Researcher: This site on bacterial regulatory protein RecX mixes aromatic and aliphatic side chains with charged and polar groups, so a binder has to cover an oily surface without stranding the charges beside it.

The target is: MQVVNINYSKSKEVFEVVFEDETRLLLNYNIFEKYKVSVDMDFSEAEILEMKYFSDIERAKSRAINYISGKLKTKYEVRLKLKENGFAEDIIDEVLDILEKEEYLNDRVYCEIFIEDKKN

The starting 63-residue minibinder is: GMTIEEQKRVVRAMMRVKRDEIERIERRLEKGELGEEEVERQKRLLRIVKYQLRELEKELAEL

Computed backbone of the complex, before any changes:
């Protein structure tokens, strides 16, 4: 799939990568520069999905951390916030796992239920 | 909002995009494998992209 145009959206803080079939890929700065995206480049479907996946993870994580920064939230509250912002469920699941492992989330009731089930 | 440094890196990324495009156009012209009509189309595109790069350079300087 060939890139035909690139724009920057200040309001969404993303590069909008436009392909020859008029589909759009939204990339944060890190992923855009990691792949050195430019006009006339040709990306496979797999590469596009990979770029989208990692960019969506980073964008969703950043949004969640900003949401949590004022006060502690449950996994459920963070999930609802990320859904409201339009992130896919697989992205949200991964971000919640990351945030729990990095100790941004403290939802003992939810974690205790899963841990108890696995021990039995 | 974006900090000034964040704005600068975005402009620099867009400048890279334009420089890459210029390089590709120049390489096509240098090969000499294009018909005359296509050569003129590429030259016109080159002028447009070079103009866009100069506008980005001005934007960066004003930040």
């Amino acid at each position: 799939m060939q890139v035909v145009n690139i724009n920057y959206s200040k309001s969404k803080e993303v590069f909008e990568v436009v392909f020859e079939d008029e589909t759009r890929l939204l990339l944060n700065y890190n992923i855009f520069e990691k792949y050195k995206v430019s006009v006339d480049m040709d990306f496979s479907e797999a590469e596009i999905l990979e770029m989208k996946y990692f960019s969506d993870i980073e964008r969703a994580k950043s949004r969640a951390i900003n949401y949590i920064s004022g006060k502690l939230k449950t996994k459920y509250e963070v999930r609802l916030k990320l859904k409201e912002n339009g992130f896919a469920e697989d992205i949200i699941d991964e971000v919640l796992d990351i945030l729990e492992k990095e100790e941004y989330l403290n939802d003992r009731v939810y974690c205790e239920i899963f841990i108890e089930d696995k021990k039995n | 909002g974006m900090t000034i440094e964040e704005q600068k890196r975005v402009v620099r990324a867009m400048m890279r995009v334009k420089r890459d495009e210029i390089e590709r156009i120049e390489r096509r012209l240098e090969k000499g494998e294009l018909g005359e009509e296509e050569v003129e189309r590429q030259k016109r595109l080159l002028r447009i992209v070079k103009y866009q790069l100069r506008e980005l350079e001005k934007e960066l300087a004003e930040l």

Modeller: All structures and binding effects here are computed, not experimental findings. The binder's first helix lies along the site. Each mutant is built on the incumbent, the best binder so far, and compared with it.

Researcher: Is V17L with D20P and E21Y favourable for binding?

Modeller: No, it is predicted to be highly unfavourable. Binder V17 rests on target I6, F32 and S38, D20 hydrogen-bonds to that serine, and E21 touches target V39. The mutant cannot be placed reliably, perhaps because proline disrupts the helix.

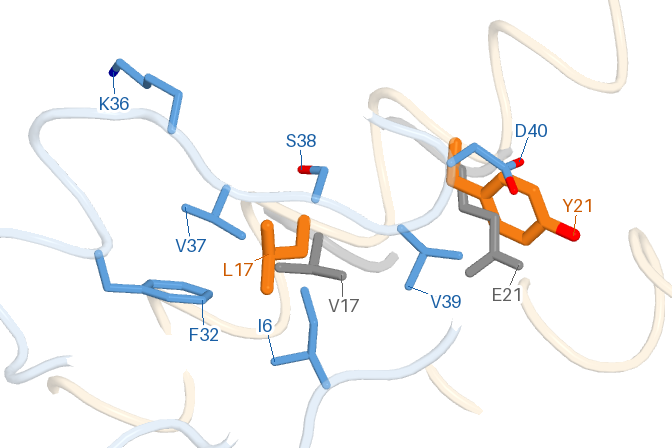
V17L and E21Y overlaid on the incumbent's pose near target I6, F32 and V39, with old side chains gray, new ones orange and target residues blue. Each close-up shows one of several predicted models, with close polar atoms joined by dashes; the text follows the consensus of the predictions, so the two can differ.

Researcher: Do R9I and A13V favour or disfavour binding?

Modeller: They disfavour it in the model. Position 9 still touches target Y29, and valine adds target F32 to alanine's contacts with F15 and E33. However, binder M14 loses target I6, and binder R16 its hydrogen bond to target K36. Extra bulk may shift the helix.

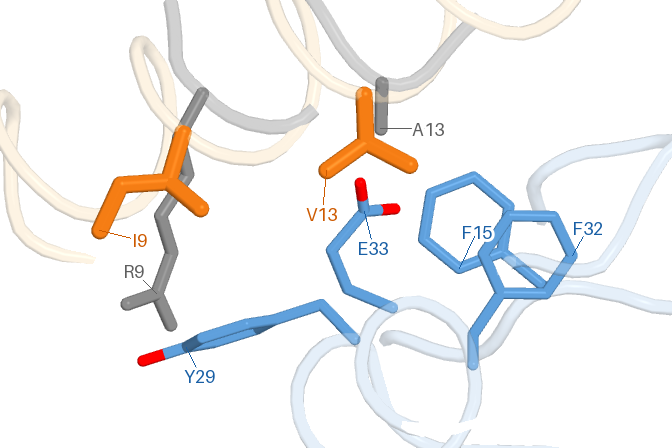
A13V and R9I beside target F15, Y29, F32 and E33.

Researcher: With R24K and E55D, would the complex be more or less stable?

Modeller: More stable, by prediction, making this the incumbent. The arginine only grazes the target, whereas lysine hydrogen-bonds to the backbone of target V39. That may explain the gain, though D55, off the interface, could contribute.

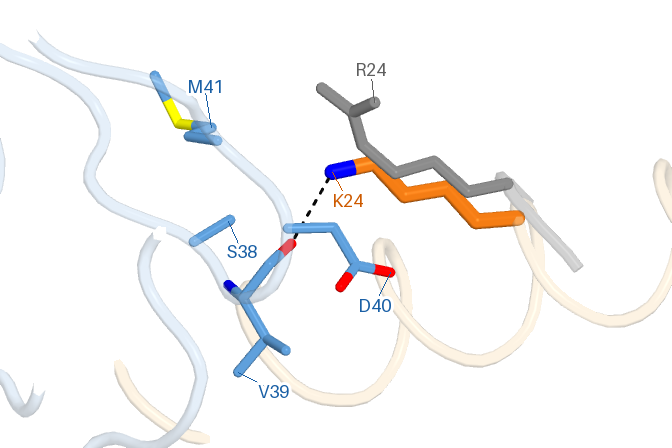
R24K beside target S38, V39, D40 and M41.

Researcher: What do R9V, A13W and R16M do to binding?

Modeller: Predicted binding becomes far weaker, with no dependable pose. Methionine cannot reproduce binder R16's salt bridge to target E33 or its hydrogen bonds to the target backbone at K36 and V37. Tryptophan probably also overfills alanine's space.

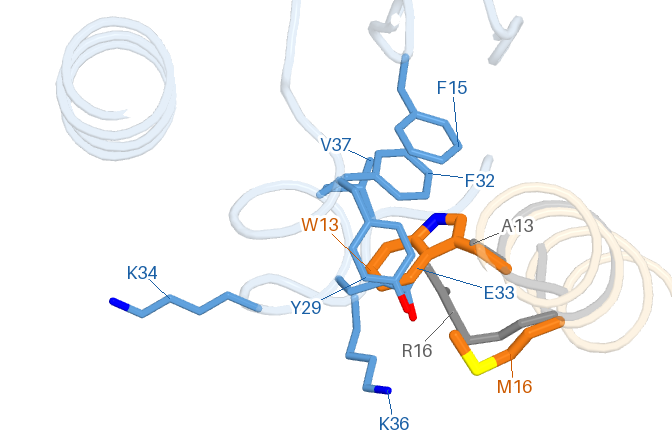
A13W and R16M overlaid on the incumbent's pose near target F15, E33 and K36.

Researcher: Which binds more tightly, the incumbent or a mutant with R9F, V10I and R16T?

Modeller: The incumbent, by a wide predicted margin. The mutant's placement is uncertain, but threonine is uncharged and probably too short to reach arginine's partners around target E33.

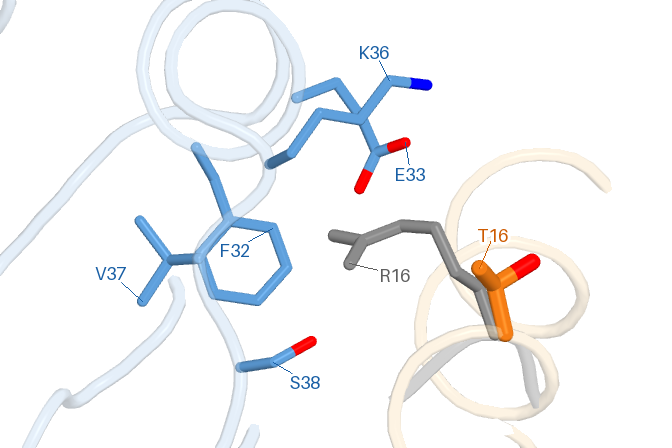
R16T overlaid on the incumbent's pose near target E33, K36 and V37.

Researcher: Are E21Q, E26K and E30A favourable replacements?

Modeller: Yes, the prediction is favourable, and all are carried forward. Glutamine keeps glutamate's contact with target V39, while the other positions have no lasting target partner. The contacts don't explain the gain, although shedding negative charge may suit this acidic target.

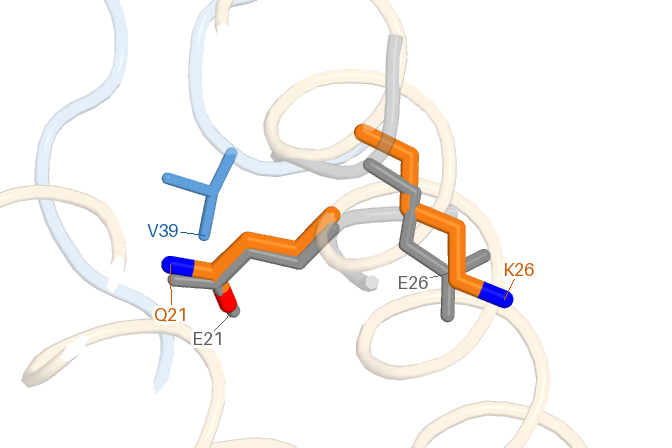
E21Q and E26K with target V39.

Researcher: Do R9S, V17T and D20E favour binding?

Modeller: They strongly disfavour predicted binding, although each position keeps its partners. The contacts leave the cause open; one possibility is that threonine's hydroxyl sits poorly against nonpolar target I6 and F32.

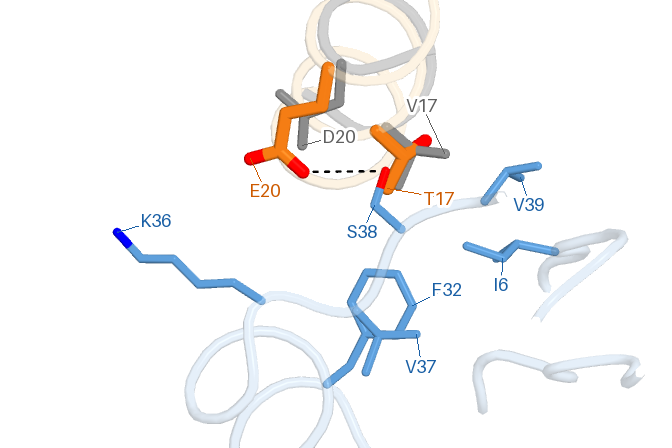
V17T and D20E beside target I6, F32 and S38.

Researcher: Would A13V, R16E and R28S make the complex more or less stable?

Modeller: Less stable, as modelled. Valine touches more of the target's aromatic patch, but binder R16 and R28 give up their salt bridges to target E33 and D40, and binder D20 loses target S38. Added packing apparently fails to compensate.

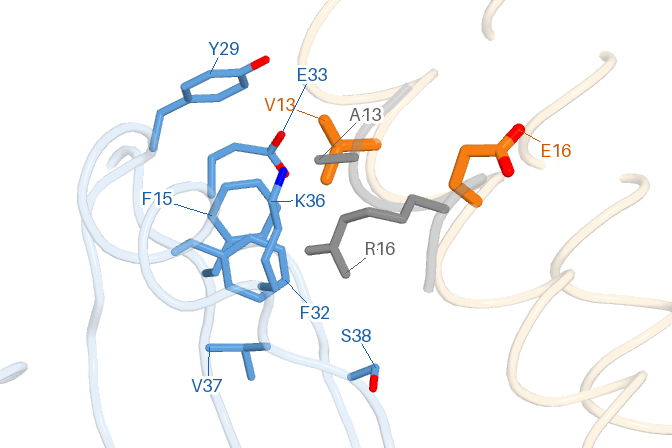
A13V and R16E beside target F15, Y29, F32 and E33.

Researcher: What consequence do M2P, A13N and D20N have?

Modeller: Computed binding becomes much weaker, and the binder sits differently. Position 2 leaves target Y8 and E13 for E47, binder N13 hydrogen-bonds to target E50, and position 20 loses target S38. Polar asparagine may be unsuited to alanine's place against target F15.

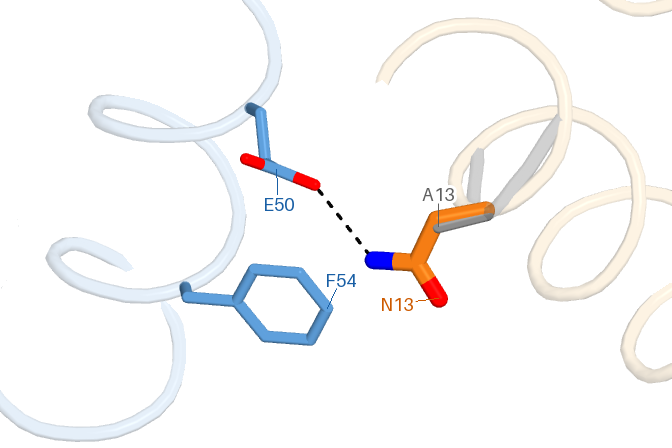
A13N near target E50 and F54, with the old binder overlaid on the new pose.

Researcher: Compare V10I, A13E and D20E with the incumbent: which binds more tightly?

Modeller: The incumbent is expected to bind far more tightly, and the mutant finds no convincing pose. Glutamate at 13 would bring a charge against target F15 and E33, plausibly costing both hydration and repulsion.

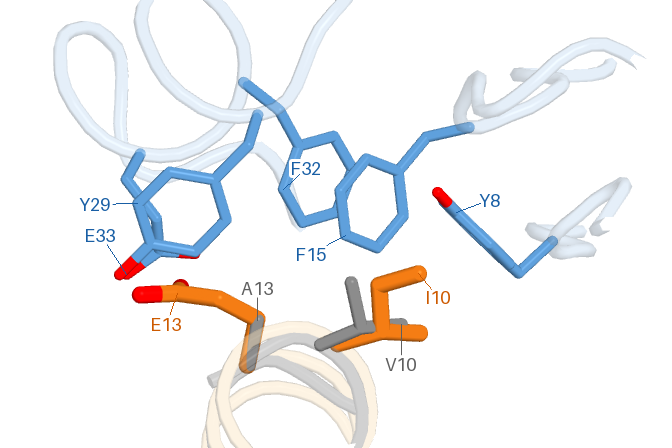
V10I and A13E overlaid on the incumbent's pose near target Y8, F15 and E33.

Researcher: Is A13S with R16V and R28N a favourable change?

Modeller: No, it is very unfavourable in the prediction. Serine hydrogen-bonds to target E33, and binder E59 pairs with target K10, but losing both arginines' salt bridges probably outweighs these additions.

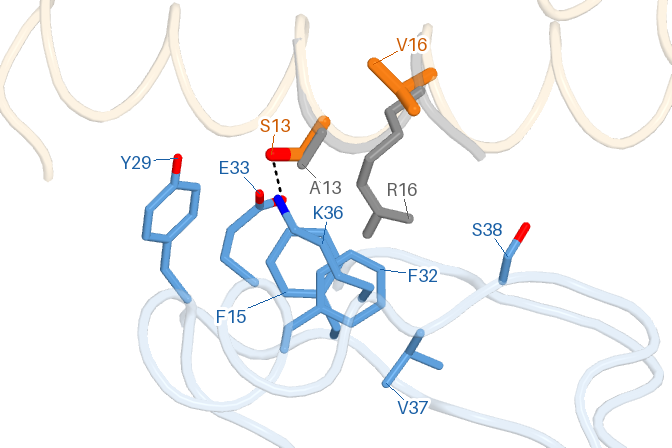
A13S and R16V beside target F15, E33 and K36.

Researcher: Comment on whether V10I and R16F favour binding.

Modeller: They are predicted to disfavour it. Isoleucine keeps valine's contacts with target Y8 and F15 and adds Y29. Phenylalanine retains none of arginine's interactions, which seems the likelier cause.

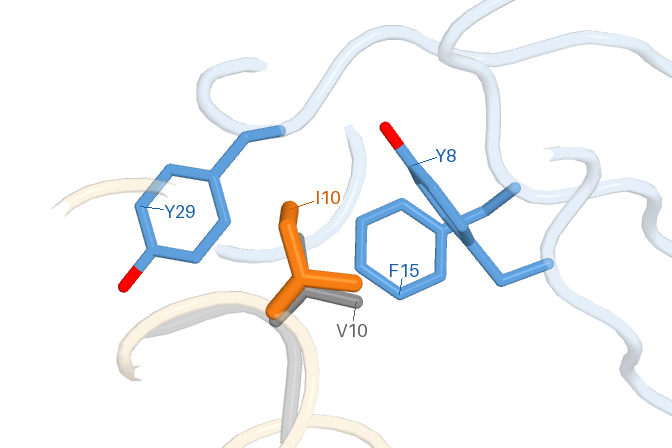
V10I beside target Y8, F15 and Y29.

Researcher: If M2L, R9E and A13S went in, how would the complex's stability change?

Modeller: It is predicted to fall. Positions 2 and 9 keep their partners, and serine hydrogen-bonds to target E33, so the contacts offer no clear explanation. Swapping arginine for glutamate may be costly near an acidic surface.

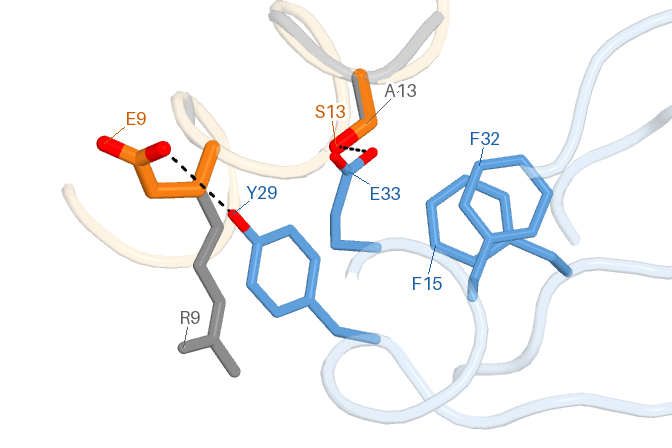
A13S and R9E beside target F15, Y29, F32 and E33.

Researcher: What do the binder replacements E33K and K43R do to binding?

Modeller: Modelled binding is about unchanged, so the incumbent stays. These positions, in the loop and second helix, make no sustained target contact before or after.

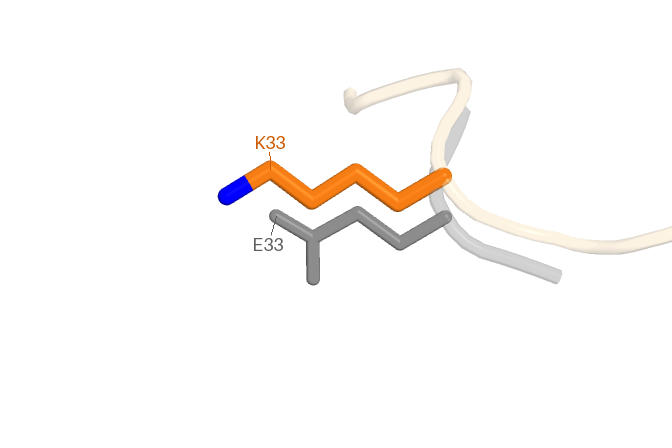
The binder's E33K, with no target residue close enough to draw.

Researcher: Between the incumbent and a mutant with M14Q, V17L and Q21R, which binds more tightly?

Modeller: The incumbent, by far, according to the model, which cannot settle the mutant's position. Binder M14 covers target I6 and F15, with binder V17 alongside. Glutamine's polarity and leucine's bulk could each upset that packing.

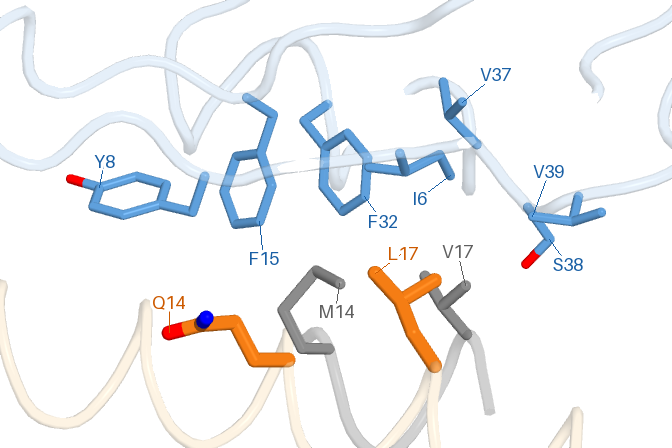
V17L and M14Q near target I6, F15 and F32.

Researcher: Are K31A, K43R and I48T favourable?

Modeller: Yes, they are predicted to be favourable, and this mutant becomes the incumbent. None of these helical positions holds a target contact in either form, so the interface doesn't explain the gain.

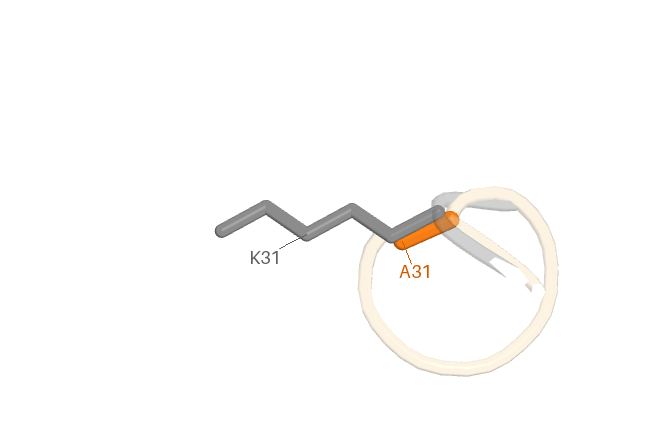
K31A, with no target residue close enough to draw.

Researcher: Do V10I, D20Q and R28E favour or disfavour binding?

Modeller: They disfavour computed binding. Isoleucine adds target Y29 and glutamine keeps the bond to target S38, but the salt bridge to target D40 disappears, and glutamate may repel that aspartate. Binder R16 and K24 also lose hydrogen bonds to target S38 and V39, respectively.

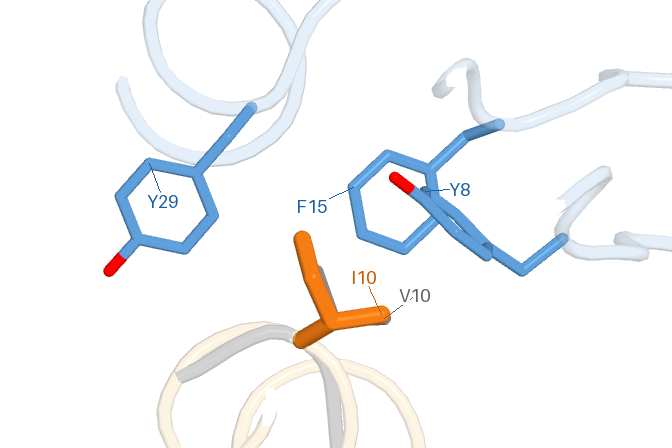
V10I beside target Y8, F15 and Y29.

Researcher: Would V10T, M14P and R28L leave the complex more or less stable?

Modeller: Much less stable, by prediction, with no trustworthy pose. Threonine would bring polarity against target Y8 and F15, proline may kink the helix, and leucine cannot pair with target D40.

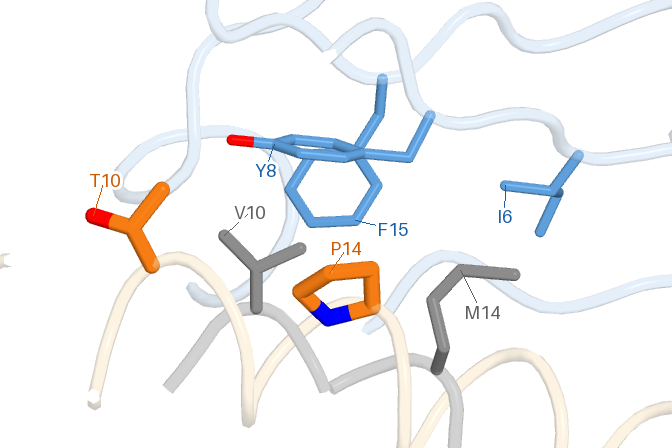
M14P and V10T overlaid on the incumbent's pose near target I6, Y8 and F15.

Researcher: Which design is best overall?

Modeller: The one carrying E21Q, R24K, E26K, E30A, K31A, K43R, I48T and E55D. It is predicted to bind far better than the start, with a confidently modelled interface.

Its sequence is: GMTIEEQKRVVRAMMRVKRDQIEKIKRRLAAGELGEEEVERQRRLLRTVKYQLRDLEKELAEL

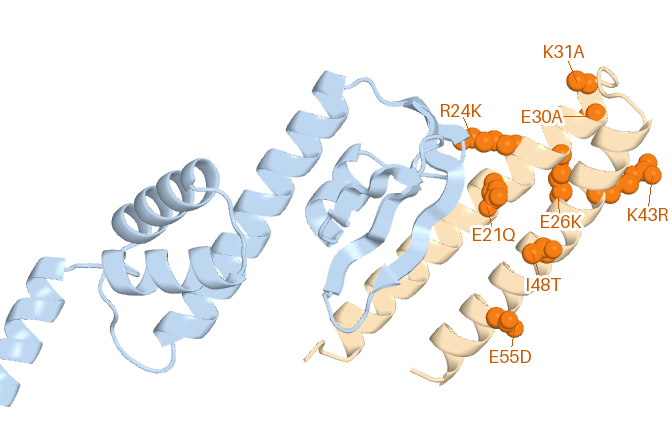
The final complex, with the target pale blue, the binder pale orange and side chains that differ from the start as orange spheres.

Researcher: What does this target want from a binder?

Modeller: The predictions favour an unbroken helix with nonpolar V10, M14 and V17 and a small A13, covering target I6, Y8, F15 and F32. Binder M2, R9 and Q21 add packing around them.

They also favour long cationic side chains: R16 for target E33 and the nearby backbone, K24 for the backbone of target V39, and R28 for target D40. Binder D20 supplies a hydrogen-bond partner for target S38.

The things to avoid appear to be helix prolines, larger or polar residues at 13, polarity in the nonpolar face, and loss of R16 or R28. These are inferences, since replacements come in groups. The predicted gains keep the central residues intact and change the rim and positions away from the target.